The target is a DNA alkylation repair protein from Rhodobacterales: MVEGWVSAPHLWTRRAALVMTLPWTRQNFPRPAELAVRDRVLGWCATLAPDRDWFIQKAVAWWVRDLSRHDPARARQFLADHGETLKPFARKEAARHLTT

The starting binder is a 124-residue nanobody: QVQLQESGGGLVQAGGSLRLSCAASGRTLRIYAMGWFRQAPGKEREFVAAVFWAKGETYYADSVKGRFTISRDNAKNTVFLQMNSLKPEDTAVYYCAGVWLSDDDDEDDYSFYWGKGTQVTVSS

Here is the predicted structure of the unmutated complex.
């Protein structure tokens, strides 16, 4: 269980955890614990989506883009729910590998 | 291509200290962030600490705050983890990790690398 980074209340700590959890997007056959990590990080991505900081927008975009190569339905759902709160460059990057 | 080489692990008694190092090597490097994860037997790999390279901002898991300090040496592309007041619960394989930005054009791309890990064992 990844308790250290899931108990971080501060936005900046969640940004760091977001970047350092990028490998959790890459499992083709994720176990329930790995799916739970994805759910948690996507929740953080949703919270961070309105933040206008370029580095935060980039981190969210990377996470969703990489997830889309392994679970496109979840990436597509995230963008349907939160894509309009992302800056245009980040929304475009997050959707780069998705087809409508 | 980037290689991460960890050092500094070992056996130490509770209350003791260790300093881990991780040196990055490769041709052209634009480091975005480096950090440490750990994995205890039977547990999932967990975040420990990270440093963002440009401004040196640091972040810690709650379980290590106040005891561990991450730092970097820009000139040597090296990250350190100073581990003080060690507890048996800190026993794990510690993995260096890093995010590099691509040298390519404006594609906004990255590469993620893991080290091979170094064992830290904290005895009673």

The site is mostly helical, with nonpolar target residues such as Val19, Met20, Phe55 and Trp62 alongside charged ones such as Arg15, Lys58 and Asp66. Numbering is sequential along each chain and follows no antibody scheme. All structures and binding changes are computed predictions, not measurements. Every mutation is in the binder and is made on the current lead, initially the starting design.

Problem: What does Phe52→Tyr in CDR2 do?

Solution: Predicted binding is much weaker. Phe52 lies against the target's Arg15, Ala16 and Val19, whereas the variant cannot be placed reliably. The added hydroxyl may be hard to accommodate on this largely nonpolar patch.

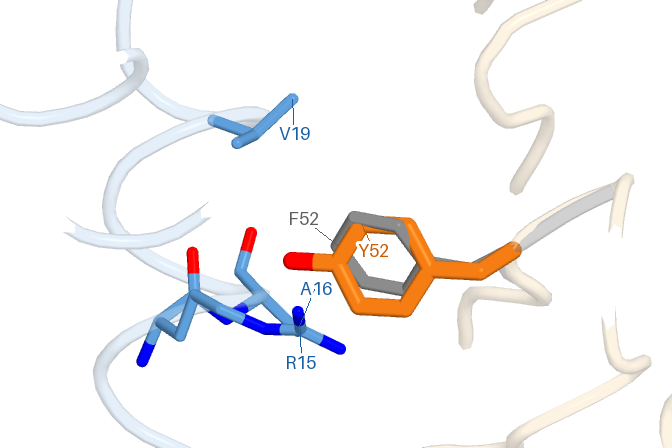
Phe52→Tyr overlaid on the earlier pose near Arg15, Ala16 and Val19, with the old side chain gray, the new orange and target residues blue. Throughout, dashed lines are the polar contacts of just the one model drawn; only those that persist from model to model count as bonds in the text.

Problem: How does Leu101→Phe + Asp108→Leu in CDR3 fare?

Solution: It is a poorer predicted binder, with an uncertain pose. Leu101 touches the target's Trp62, and Asp108 forms a salt bridge with Lys58 that leucine cannot make. Either mutation could be responsible.

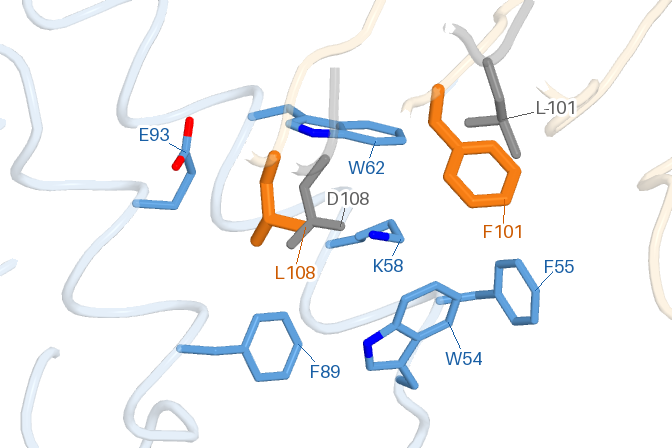
Leu101→Phe + Asp108→Leu near the target's Lys58, Trp62 and Phe89.

Problem: What about Tyr59→Leu + Asp108→Trp, in CDR2 and CDR3?

Solution: Predicted binding is stronger, and this becomes the current lead. Trp108 gives up the salt bridge but spreads across the target's Lys58, Ala61, Trp62, Phe89 and Glu93, with backbone hydrogen bonds to Trp62 and Arg65. Leu59 keeps the target's Thr13 and Ala16, losing Trp12 and a hydrogen bond to Arg15. The pose shifts, parting binder Phe52 from Val19 and binder Asp109 from Arg65. The broad indole contact plausibly outweighs these losses, though its effect is not isolated.

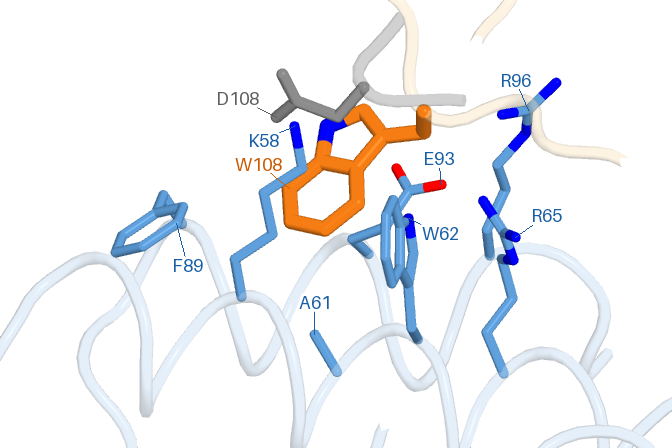
Asp108→Trp among the target's Lys58, Ala61, Trp62, Phe89 and Glu93.

Problem: What follows from Tyr32→Leu + Leu59→Ser, in CDR1 and CDR2?

Solution: The variant is a better predicted binder and takes over as the current lead. Leu32 gives up tyrosine's hydrogen bond to the target's Arg15, keeps Val19 and Trp62, and adds Phe55, all good partners for a hydrophobic side chain. Ser59 retains only the target's Thr13. The credit cannot be divided.

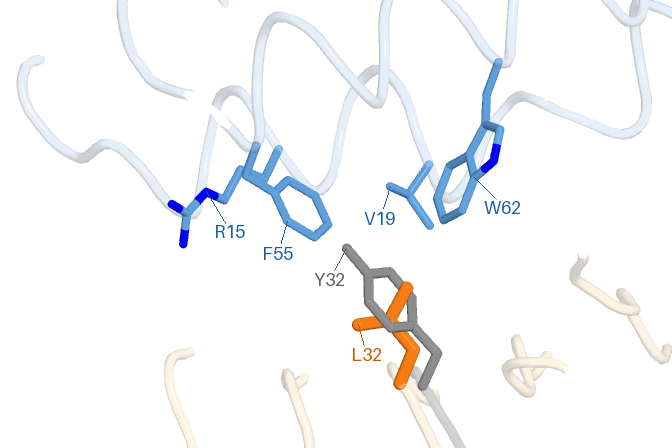
Tyr32→Leu beside the target's Arg15, Val19, Phe55 and Trp62.

Problem: What is the effect of Phe112→Pro in CDR3?

Solution: Predicted binding is far weaker, with no dependable pose. Phe112 rests on the target's Met20 and Pro23. Proline offers less surface and restricts the backbone, and either could matter.

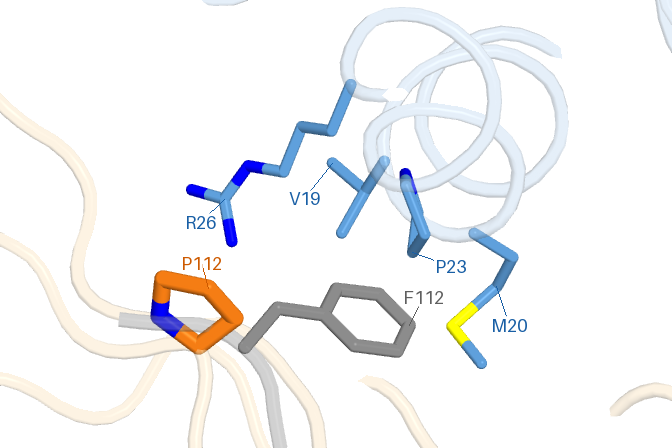
Phe112→Pro near the target's Met20 and Pro23.

Problem: And Phe112→Leu?

Solution: This too is a much poorer predicted binder that cannot be placed reliably. Leucine is hydrophobic without proline's constraint, so the target's Met20 and Pro23 seem to need the flat ring itself.

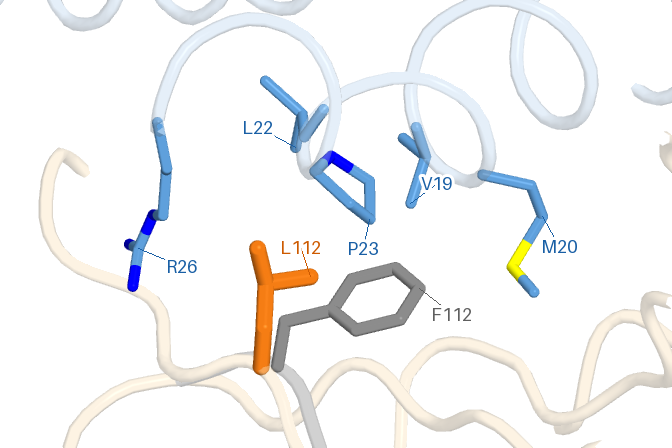
Phe112→Leu near the target's Met20, Leu22 and Pro23.

Problem: How does Ala97→Pro + Tyr110→Lys in CDR3 compare?

Solution: Predicted binding is much weaker and the pose is uncertain. Ala97 only grazes the target's Met20, while Tyr110 lies against Leu22 and Trp62 and hydrogen-bonds to Asp66. Lysine might pair with that acid but lacks the ring, and proline may distort the loop's base.

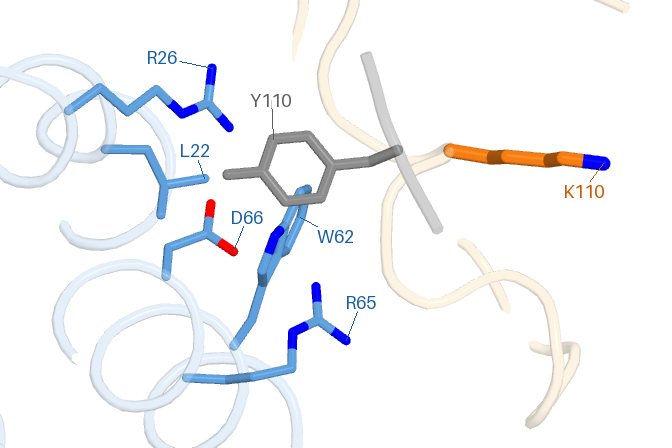
Tyr110→Lys near the target's Leu22, Trp62 and Asp66.

Problem: What comes of Ser59→Leu + Leu101→Pro?

Solution: The result is a far poorer predicted binder, without a settled pose. Ser59 contacts the target's Thr13, and Leu101 its Trp62. Since an earlier lead carried Leu59, proline in CDR3 is the likelier cause.

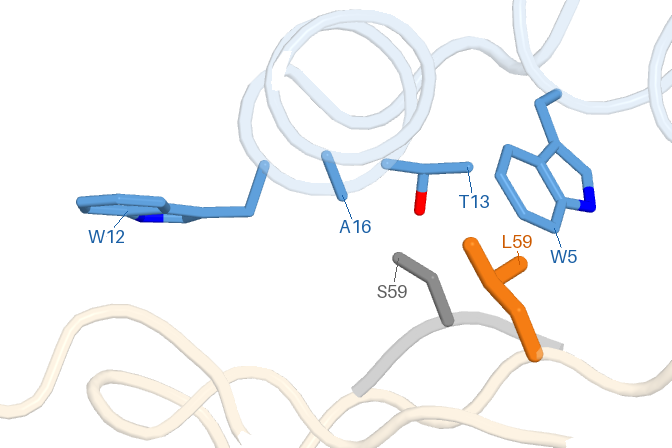
Ser59→Leu near the target's Trp12, Thr13 and Ala16.

Problem: What if a hydroxyl moves within CDR3, through Tyr110→Phe + Phe112→Tyr?

Solution: Predicted binding is far weaker, and no trustworthy pose emerges. Phe110 cannot make the side-chain hydrogen bond to the target's Asp66, and Tyr112 would bring a polar group toward Met20 and Pro23. Keeping both rings appears insufficient.

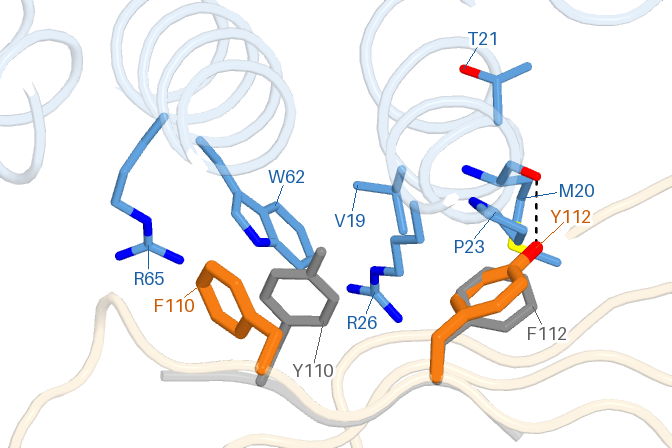
Tyr110→Phe + Phe112→Tyr near the target's Met20, Pro23 and Trp62.

Problem: What does Phe52→Trp + Leu101→Tyr do?

Solution: It gives a poorer predicted binder. Trp52 keeps phenylalanine's current partners on the target, Trp12, Arg15, Ala16 and Phe55, and adds Val19. Tyr101 still touches the target's Trp62. With these contacts preserved, they do not explain the decline.

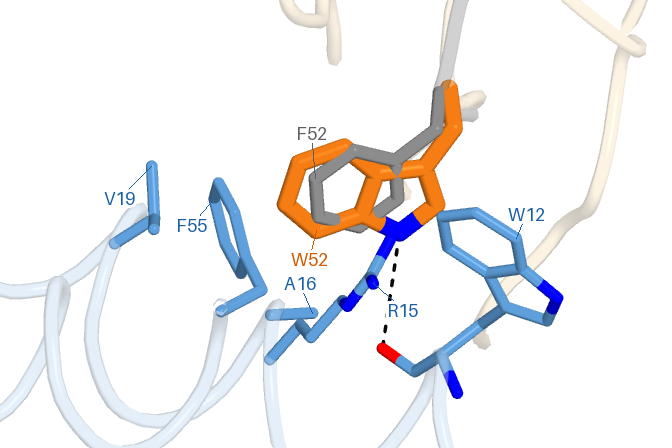
Phe52→Trp among the target's Trp12, Arg15, Ala16, Val19 and Phe55.

Problem: How does Gly35→Ile + Phe52→Val, in CDR1 and CDR2, turn out?

Solution: Predicted binding is much weaker, leaving the pose in doubt. Valine is probably too short to span the target's Trp12 and Phe55 as Phe52 does. Gly35 just brushes the target's Met20, and isoleucine may crowd that spot.

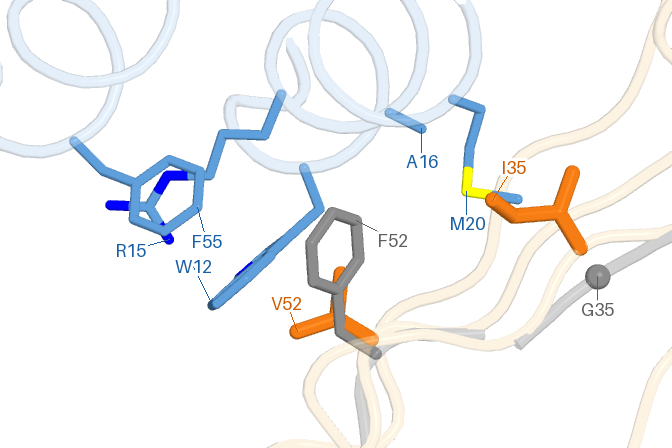
Gly35→Ile + Phe52→Val overlaid on the earlier pose near the target's Trp12, Met20 and Phe55.

Problem: What about Gly35→Val + Glu107→Asp, in CDR1 and CDR3?

Solution: The variant is a much poorer predicted binder with no reliable placement. Glu107 hydrogen-bonds to the target's Lys58 through the backbone, which aspartate could also do. Suspicion therefore falls on the added bulk at binder position 35.

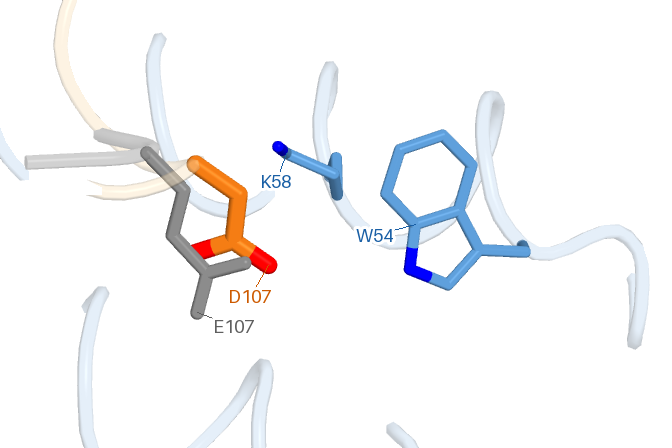
Glu107→Asp near the target's Trp54 and Lys58.

Problem: What happens with Trp108→Gly + Tyr110→Phe?

Solution: Predicted binding is far weaker, and the pose is unresolved. Glycine removes the indole that reaches the target's Trp62 and Phe89, while phenylalanine removes the hydroxyl suited to Asp66. Both losses may contribute.

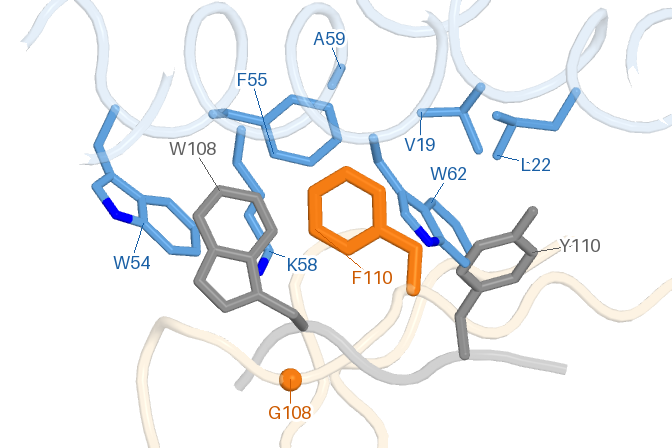
Trp108→Gly + Tyr110→Phe near the target's Leu22, Lys58 and Trp62.

Problem: How does Gly35→Leu + Leu101→Gly fare?

Solution: It is a far poorer predicted binder, with no convincing pose. Gly101 has no side chain to offer the target's Trp62, and Leu35 adds bulk near Met20. Each larger residue at binder position 35 accompanies a large drop, suggesting little room, although none is tested alone.

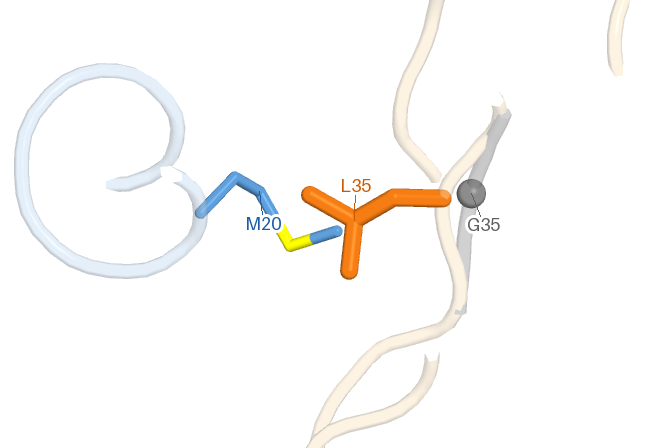
Gly35→Leu overlaid on the earlier pose beside the target's Met20.

Problem: What does Ala33→Val in CDR1 do?

Solution: Predicted binding is stronger, making this the current lead. The binder's Ala33 scarcely reaches the target's Met20, whereas valine sits against it. The two extra methyl groups probably fill a small hydrophobic gap.

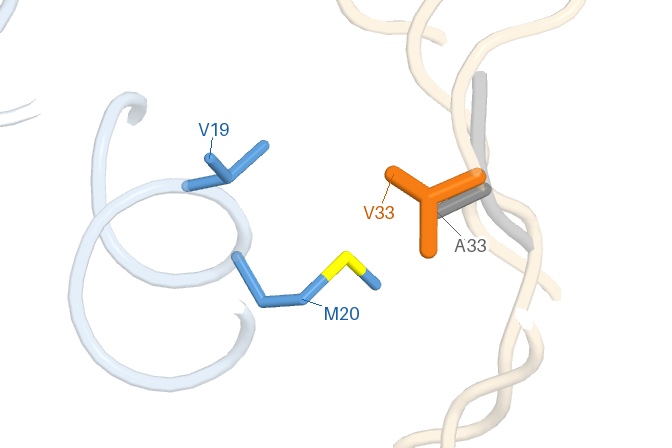
Ala33→Val beside the target's Val19 and Met20.

Problem: What is the effect of reversing a charge with Glu107→Arg?

Solution: Predicted binding is about the same, and the current lead stays. The backbone hydrogen bond to the target's Lys58 survives, which may be why the charge matters little. Elsewhere, binder Ser59 loses its contact with Thr13.

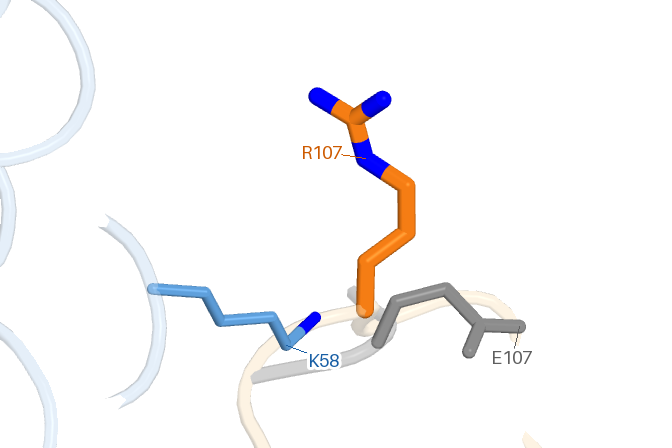
Glu107→Arg beside the target's Lys58.

The best design carries Tyr32→Leu + Ala33→Val + Tyr59→Ser + Asp108→Trp and is a far better predicted binder than the start, with a confidently modelled interface: QVQLQESGGGLVQAGGSLRLSCAASGRTLRILVMGWFRQAPGKEREFVAAVFWAKGETSYADSVKGRFTISRDNAKNTVFLQMNSLKPEDTAVYYCAGVWLSDDDDEWDYSFYWGKGTQVTVSS

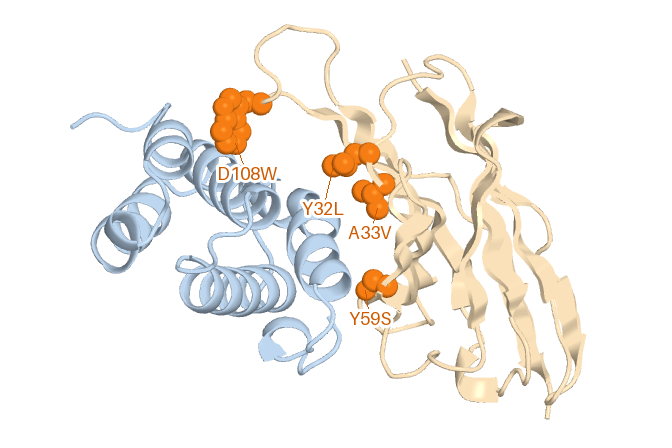
The final complex, with the target pale blue, the binder pale orange and the mutated side chains as orange spheres.

For this target, the predictions favor close hydrophobic coverage of two neighboring patches. Around the target's Met20 and Pro23, they favor phenylalanine at binder position 112 and valine at 33, supported by framework Phe37, Phe47 and Trp114. Around the target's Trp62, they favor tryptophan at 108, leucine at 32 and 101, and tyrosine at 110, whose hydroxyl can reach Asp66. Binder Phe52 covers the target's Trp12, Arg15, Ala16 and Phe55. Small, polar Ser59 fits beside the target's Thr13, while binder position 107 contributes through its backbone and tolerates a charge reversal.

The clearest things to avoid are tyrosine at binder position 52 and leucine or proline at 112. Paired mutations also warn, less directly, against enlarging Gly35, putting proline at 97, replacing Leu101, or stripping away the Trp108 ring or the Tyr110 hydroxyl.